Mutating a nanobody against a bacterial nucleotidyltransferase domain-containing protein

Target sequence: MKDTGLSVATINILVEAFSKYPEIDDVILYGSRAKGNYTSRSDIDLVVKGIISRHIISKILLDLDDSDILYSVDLQSYNDLKNQELIDHIDRVGIVLYKK

Starting nanobody, numbered sequentially like the target: QVQLQESGGGLVQAGGSLRLSCAASGNTSNILTMGWYRQAPGKEREFVASIFLGGLTFYADSVKGRFTISRDNAKNTVYLQMNSLKPEDTAVYYCAVASIAGVPRPSDFDYWGQGTQVTVSS

Predicted complex (target, then binder):
Amino acid sequence: MKDTGLSVATINILVEAFSKYPEIDDVILYGSRAKGNYTSRSDIDLVVKGIISRHIISKILLDLDDSDILYSVDLQSYNDLKNQELIDHIDRVGIVLYKK
Amino acid sequence: QVQLQESGGGLVQAGGSLRLSCAASGNTSNILTMGWYRQAPGKEREFVASIFLGGLTFYADSVKGRFTISRDNAKNTVYLQMNSLKPEDTAVYYCAVASIAGVPRPSDFDYWGQGTQVTVSS
Repeated sequence: MKDTGLSVATINILVEAFSKYPEIDDVILYGSRAKGNYTSRSDIDLVVKGIISRHIISKILLDLDDSDILYSVDLQSYNDLKNQELIDHIDRVGIVLYKK
Repeated sequence: QVQLQESGGGLVQAGGSLRLSCAASGNTSNILTMGWYRQAPGKEREFVASIFLGGLTFYADSVKGRFTISRDNAKNTVYLQMNSLKPEDTAVYYCAVASIAGVPRPSDFDYWGQGTQVTVSS
């Protein structure tokens, strides 16, 4: 795995949350952790592919908030993205963390 | 570099059982998923089962209820318990590892073992 600064324990928390939702096809890490220029304060920037409602996003974030995760998680649906530069970034350098 | 060593293959009668093992060695710190694939002659390699570091498991429909995947993280070893074997299970079984959770495609696996033959006679 590329150096993202995420521990196996952190990745395990994320994967357990995602595995509850069959609507999820892929989860992709982007931003500073995907580029390798993160700091100790950097968020975990995630995008989800699939047939994803806002309610599912909210439930995942609630599950993560109840977990031992130490970072802020930014979670968006790929289909809701409007910024083409962000879409291009994700498509080129995103790191896939989870596939159904 | 990661090296994968499968063992436990062989010849068994239909209805019998085998247990496959695969030990990973080398630079194993980035292994998240360990999995088993199989390939019968003239066919494409097909997914059998995978297990994530945290214990989540995934199975092909054709093996559900008969095969059980497990892992020992301290030994970096994955196991496949194969029960109620059928002639259709005859294949070379490959161990593979990846840094992606879930059911990675074959192209998503970073390292593969050499394979171990499983032959199920009628």

All structures and binding effects here are computed by a model, not measured.

1. Problem: The starting nanobody, our first parent, has no reliable docked position, so its contacts are unknown. What does p.Phe52Pro + p.Ala101Pro + p.Asp108Asn, in CDR2 and CDR3, do? Solution: Computed binding goes down, and the placement stays uncertain. Proline removes a backbone hydrogen-bond donor, but no contacts are available to show whether that matters.

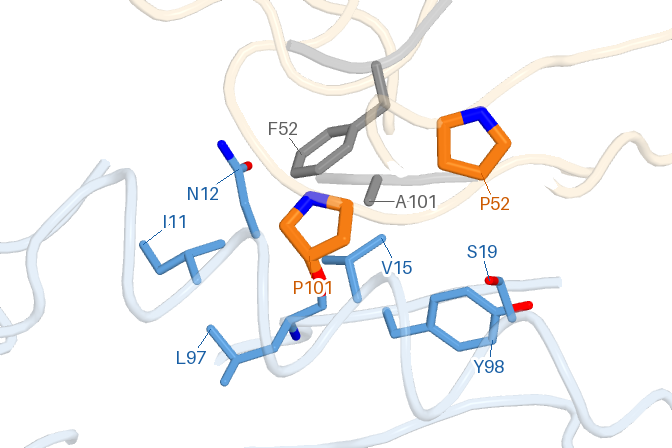
Binder p.Ala101Pro and p.Phe52Pro near target Val15, Leu97 and Tyr98, with old side chains gray, new ones orange and target residues blue. Each close-up shows one of several predicted models, with close polar atoms joined by dashes; a bond that most other predictions lack is treated as absent in the text.

2. Problem: How does p.Ser99Phe + p.Ile100Trp fare, putting aromatics at two CDR3 positions with no known partners? Solution: The variant is less likely to bind, by the model. The added hydrophobic surface yields no dependable interface.

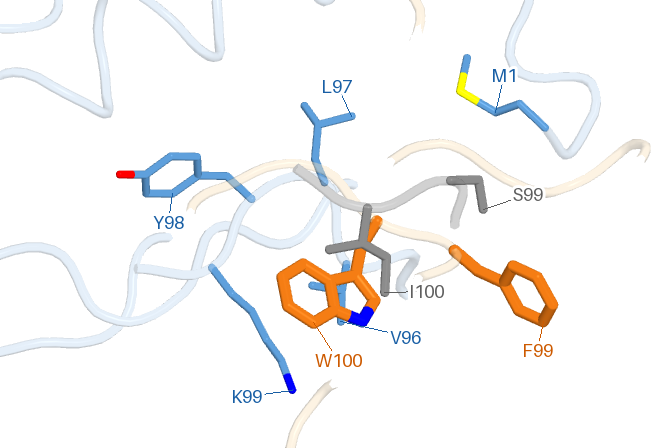
Binder p.Ile100Trp and p.Ser99Phe near target Met1 and Val96 to Lys99.

3. Problem: What follows from p.Leu56Phe + p.Ser99Thr + p.Gly102Ala, which enlarges one CDR2 and two CDR3 residues in the undocked parent? Solution: It is inferior by the score. Docking remains unresolved, leaving the cause open.

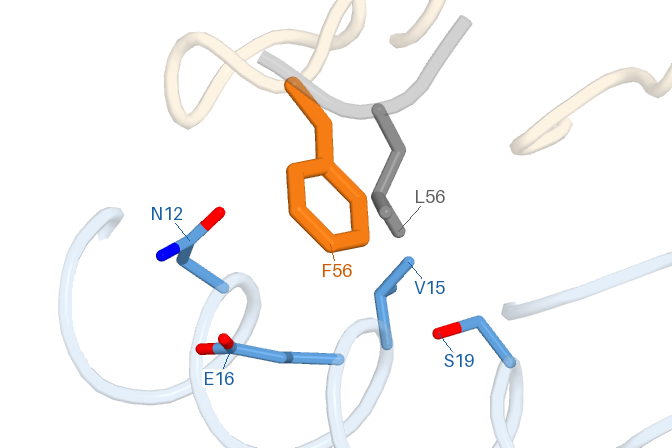
Binder p.Leu56Phe near target Val15, Glu16 and Ser19.

4. Problem: Binder Phe52 and Gly54 have no established contacts. What if CDR2 gains a hydroxyl and a positive charge through p.Phe52Tyr + p.Gly54Arg? Solution: This is expected to be a weaker binder. Neither new group has a partner that can be trusted.

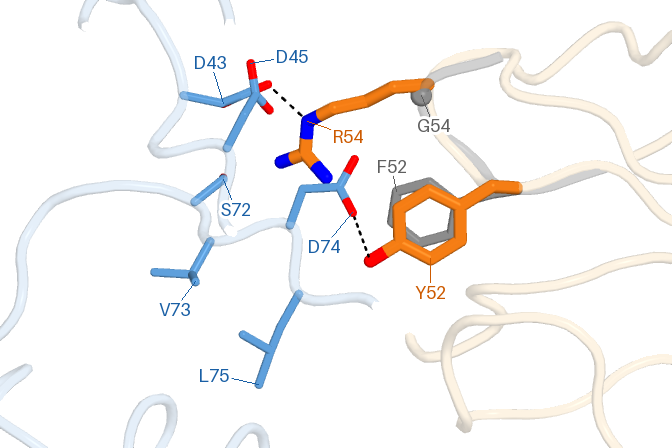
Binder p.Phe52Tyr and p.Gly54Arg near target Asp43, Asp45 and Asp74, with the parent superimposed on the variant's pose.

5. Problem: What comes of changing all three CDRs of the same parent with p.Asn30Trp + p.Phe52Tyr + p.Ile100Gln? Solution: The set is predicted to impair binding. With the complex still undefined, no single mutation can be blamed.

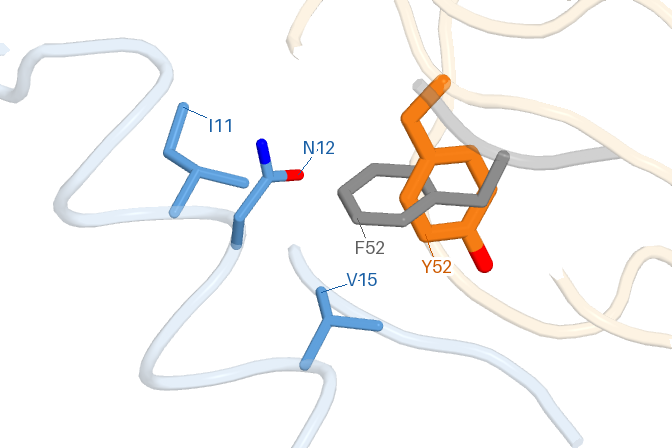
Binder p.Phe52Tyr near target Ile11, Asn12 and Val15.

6. Problem: Again without known contacts, p.Leu56Arg + p.Ser99Phe + p.Arg105Ile shifts a positive charge to CDR2 and makes CDR3 more hydrophobic. What is the effect? Solution: Computed binding falls. The model finds no convincing placement to explain why.

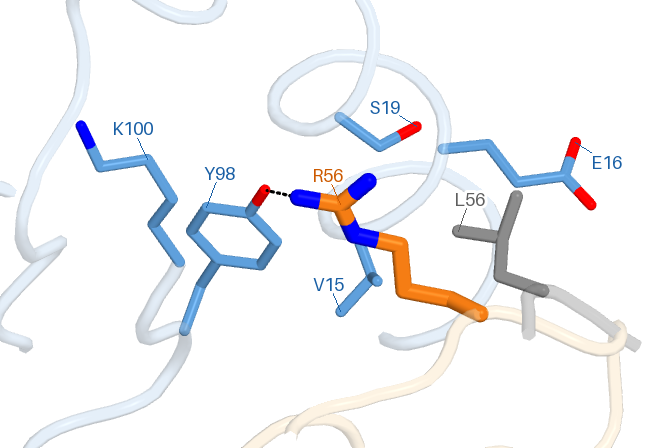
Binder p.Leu56Arg near target Val15, Glu16 and Ser19.

7. Problem: What happens when p.Val103Pro + p.Pro104Leu moves a proline one step earlier in the undocked parent's CDR3? Solution: The variant is more likely to bind, by the model, and becomes the parent. A well-defined complex appears, with binder Pro103 against target Tyr98 and Lys100, and binder Leu104 against target Lys99. The relocated proline may shape CDR3 to follow the target's terminal strand, though the two mutations cannot be separated.

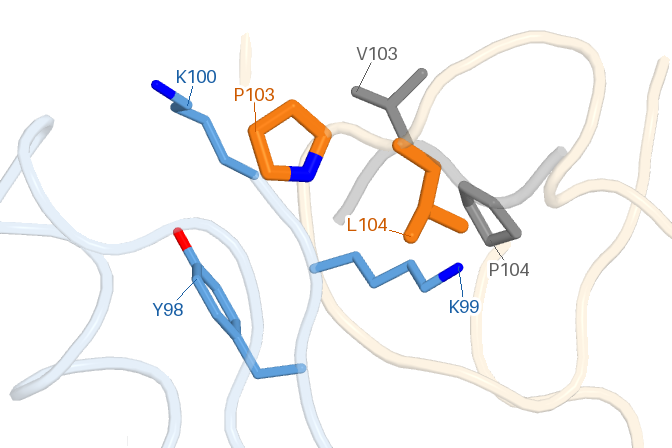
Binder p.Val103Pro and p.Pro104Leu near target Tyr98, Lys99 and Lys100.

8. Problem: Binder Ser29 grazes target Met1, while binder Leu104 and Asp108 lean on target Lys99, the aspartate forming a salt bridge. How does p.Ser29Val + p.Leu104Gln + p.Asp108Glu compare? Solution: It is far inferior by the score, and the defined complex is lost. Glutamate keeps the charge, so its longer reach or the loss of leucine's hydrophobic packing may be responsible.

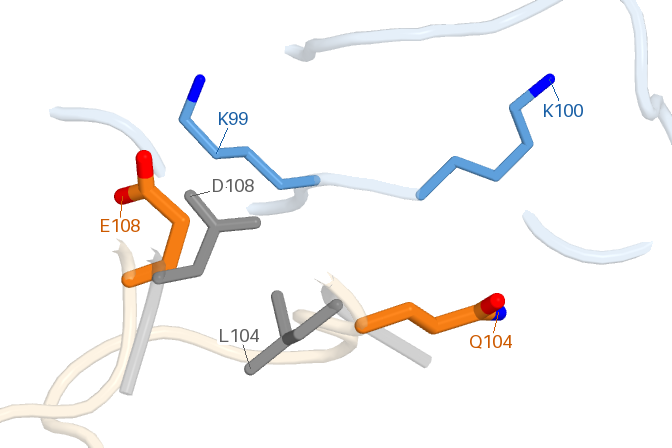
Binder p.Leu104Gln and p.Asp108Glu near target Lys99 and Lys100.

9. Problem: Binder Leu53 touches target Val8, and binder Leu104 touches target Lys99. Binder Ala101 meets target Val15 and makes backbone hydrogen bonds with the target backbone at Leu97 and Lys99. What does p.Leu53Trp + p.Ala101Leu + p.Leu104Arg do? Solution: Computed binding drops sharply, leaving no reliable docking. Leucine may crowd the paired backbones, and arginine may repel the target lysine.

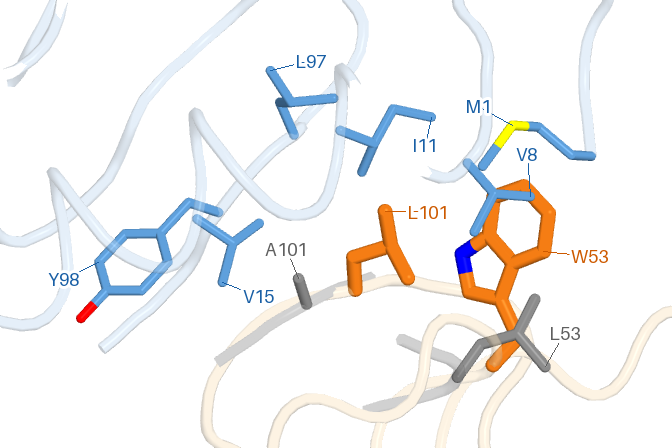
Binder p.Ala101Leu and p.Leu53Trp near target Val8, Val15 and Leu97.

10. Problem: Binder Phe52 rests on target Ile11 and Asn12, binder Leu56 on target Val15 and Glu16, and binder Ala101 on target Val15. What about p.Phe52Ile + p.Leu56Asn + p.Ala101Gly? Solution: The set is predicted to improve binding and is carried forward. The nanobody shifts: its Ile52 meets target Val15 and Glu16, its Asn56 touches target Glu16 and hydrogen-bonds to target Ser19, and its Gly101 keeps the backbone pairing. Binder Leu32 moves from target Met1 to Val8, Asn12 and Val15, while binder Asn30 and Pro103 release target Met1 and Tyr98, respectively. Smaller side chains plausibly let the target helix seat better.

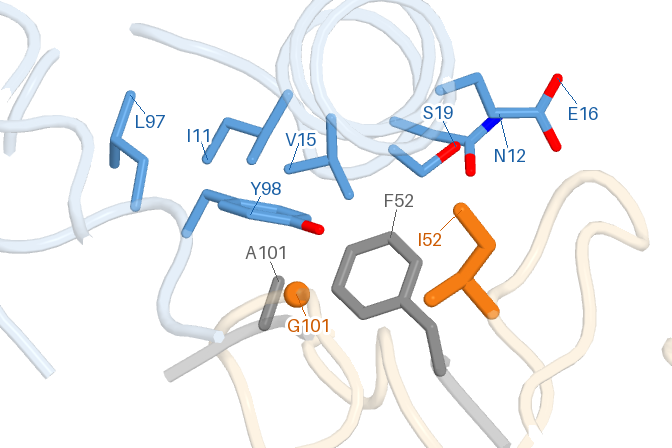
Binder p.Ala101Gly and p.Phe52Ile near target Val15, Glu16 and Leu97.

11. Problem: In CDR1, binder Leu32 covers target Val8, Asn12 and Val15, while binder Leu104 and Asp108 engage target Lys99. What is the result of p.Leu32Arg + p.Leu104Asn + p.Asp108Tyr? Solution: A much weaker binder is expected, with no settled position. Placing a charge against two valines while removing the salt bridge is a likely cause.

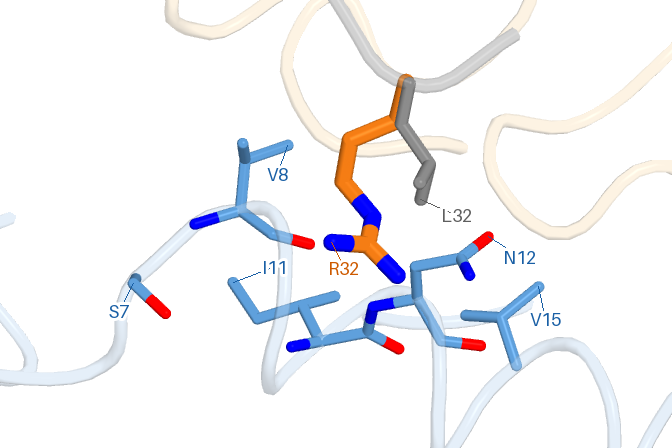
Binder p.Leu32Arg near target Val8, Asn12 and Val15, with the variant superimposed on the parent's pose.

12. Problem: Binder Gly101 pairs with the target strand, its neighbor Gly102 brushes target Val15, Tyr98 and Lys99, and binder Asp108 bridges to that lysine. How does p.Gly101Ala + p.Gly102Ser + p.Asp108Leu fare? Solution: It is far less likely to bind, by the model, and docking becomes uncertain. An earlier parent docked with Ala101, so suspicion falls more on crowding by Ser102 or the missing charge.

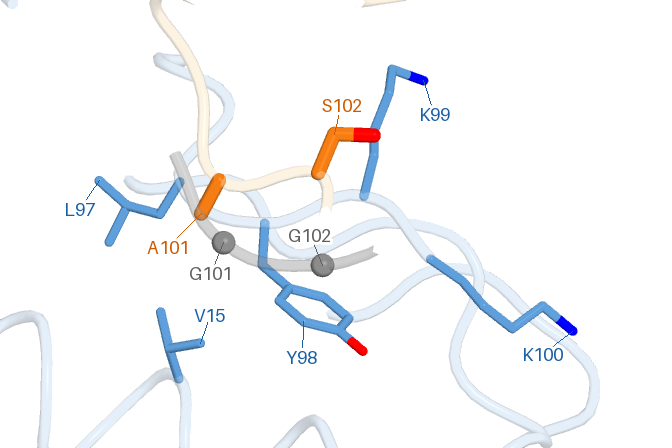
Binder p.Gly101Ala and p.Gly102Ser near target Val15 and Leu97 to Lys99.

13. Problem: The backbone of binder Gly55 hydrogen-bonds to target Glu16, binder Ile100 lies on target Val96 and Leu97, and binder Asp108 pairs with target Lys99. What follows from p.Gly55Asp + p.Ile100Phe + p.Asp108Pro? Solution: Computed binding plunges, and no trustworthy complex remains. Aspartate may repel the target glutamate, phenylalanine may fit the strand poorly, and proline cannot form the salt bridge.

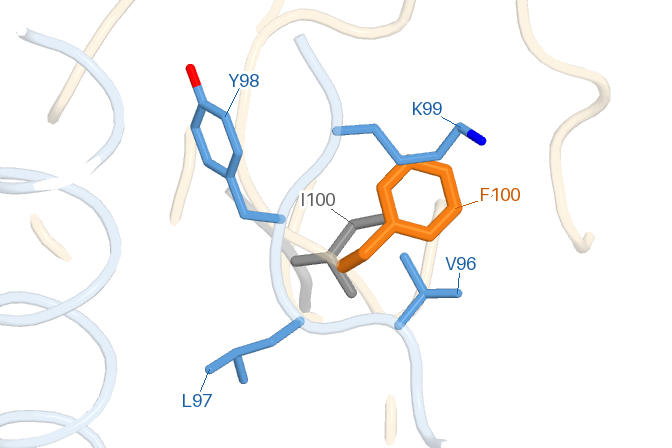
Binder p.Ile100Phe near target Val96 to Lys99.

14. Problem: Binder Ile52 contacts target Val15 and Glu16, binder Asn56 reaches target Glu16 and Ser19, and binder Leu104 contacts target Lys99. What does p.Ile52Thr + p.Asn56Ser + p.Leu104Pro bring? Solution: It is predicted to impair binding severely, and the placement turns unreliable. The shorter residues may lose hold of the helix, and consecutive prolines may distort CDR3.

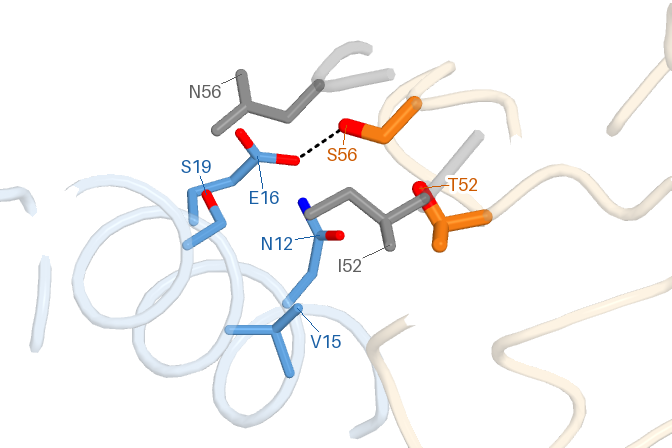
Binder p.Ile52Thr and p.Asn56Ser near target Val15, Glu16 and Ser19.

15. Problem: Binder Leu53 sits on target Val8 and Asn12, whereas binder Phe109 has no consistent partner. What changes with p.Leu53Tyr + p.Phe109Tyr? Solution: Computed binding is about level, so the parent stays. Binder Tyr53 adds target Ala9, and binder Tyr109 remains unengaged. Binder Ile100 gains target Tyr98 while binder Leu32 loses target Val15, so gains and losses may cancel.

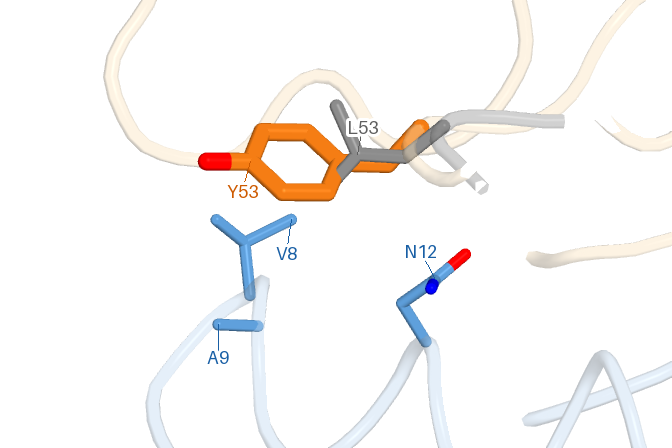
Binder p.Leu53Tyr near target Val8, Ala9 and Asn12.

16. Problem: Binder Asn27 makes no lasting contact, binder Ser29 skims target Val8, and binder Asp108 forms its salt bridge with target Lys99. How does p.Asn27Ser + p.Ser29Thr + p.Asp108Trp compare? Solution: It is inferior by the score, though still docked. The two CDR1 positions behave as before, and binder Trp108 lies against target Val96 and Lys99. That packing probably fails to repay the lost charge pair.

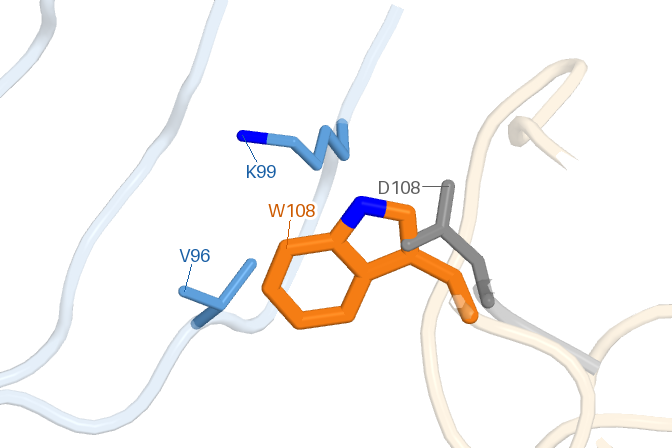
Binder p.Asp108Trp near target Val96 and Lys99.

17. Problem: Binder Ser29 is barely engaged, the backbone of binder Gly54 hydrogen-bonds to target Asn12 and Glu16, and binder Ile100 covers target Val96 and Leu97. What about p.Ser29Gly + p.Gly54Ser + p.Ile100Lys? Solution: The variant is expected to be a far weaker binder and lacks a dependable docking. Serine may disturb a turn suited to glycine, and lysine is a poor match for the hydrophobic patch.

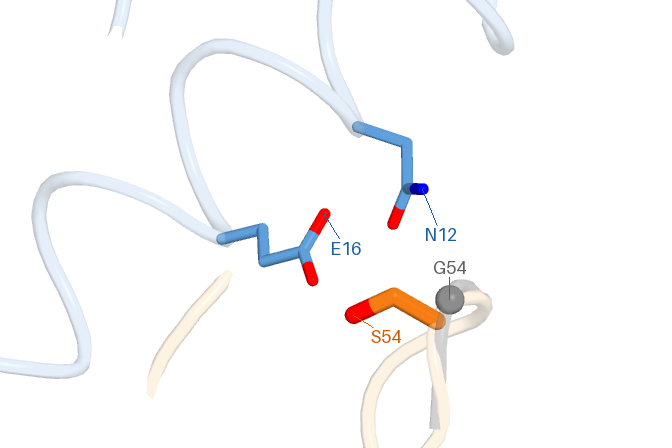
Binder p.Gly54Ser near target Asn12 and Glu16.

18. Problem: Binder Leu53 touches target Val8 and Asn12, binder Phe58 touches target Ser19, and binder Ser99 has no regular partner. What does p.Leu53Tyr + p.Phe58Asn + p.Ser99Trp do? Solution: Computed binding goes up, and the variant becomes the parent. Binder Tyr53 again adds target Ala9, and binder Trp99 reaches target Met1. Binder Asn58 makes no steady contact, Asn56 and Leu104 lose theirs, and Arg105 approaches the like-charged target Lys99. Since Tyr53 brought no net gain with Tyr109, the tryptophan's packing is a plausible contributor, but it is not isolated.

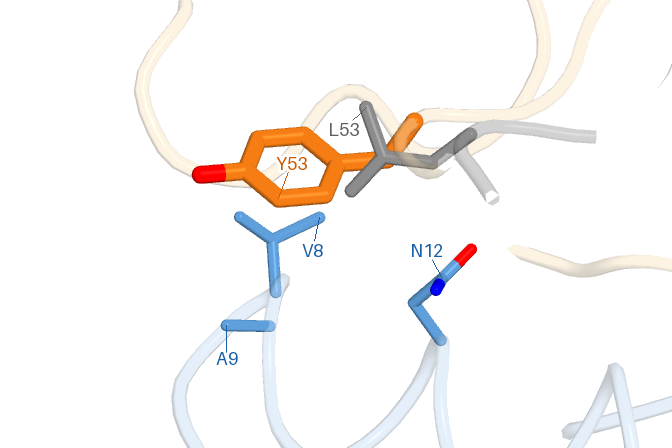
Binder p.Leu53Tyr near target Val8, Ala9 and Asn12.

The best design overall combines variants 7, 10 and 18. It has a confidently modelled interface and is far more likely to bind than the starting nanobody, by the model.

Final sequence: QVQLQESGGGLVQAGGSLRLSCAASGNTSNILTMGWYRQAPGKEREFVASIIYGGNTNYADSVKGRFTISRDNAKNTVYLQMNSLKPEDTAVYYCAVAWIGGPLRPSDFDYWGQGTQVTVSS

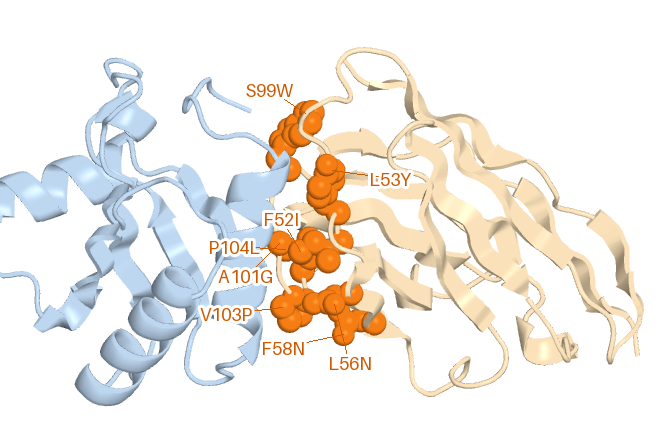
The final complex, with the target pale blue, the binder pale orange and side chains that differ from the start as orange spheres.

The predictions favor a binder that holds both a target helix and the terminal strand. On the helix, target Val8, Ala9, Asn12 and Val15 take hydrophobic or aromatic cover from binder Leu32 and Tyr53, with a backbone hydrogen bond from binder Gly54 to target Asn12. Along the strand, the favored binder has an aliphatic Ile100 over target Val96 and Leu97, a small Gly101 pairing with the backbone of target Leu97 and Lys99, and an acidic Asp108 bridging to that lysine. At the edges, binder Pro103 meets target Lys100 and a large aromatic, Trp99, meets target Met1.

The predictions argue against charges at binder positions 32 and 100, bulk at 101, and replacing binder Gly54, Gly102 or Asp108. Because the mutations come in groups, these warnings are inferences about individual positions.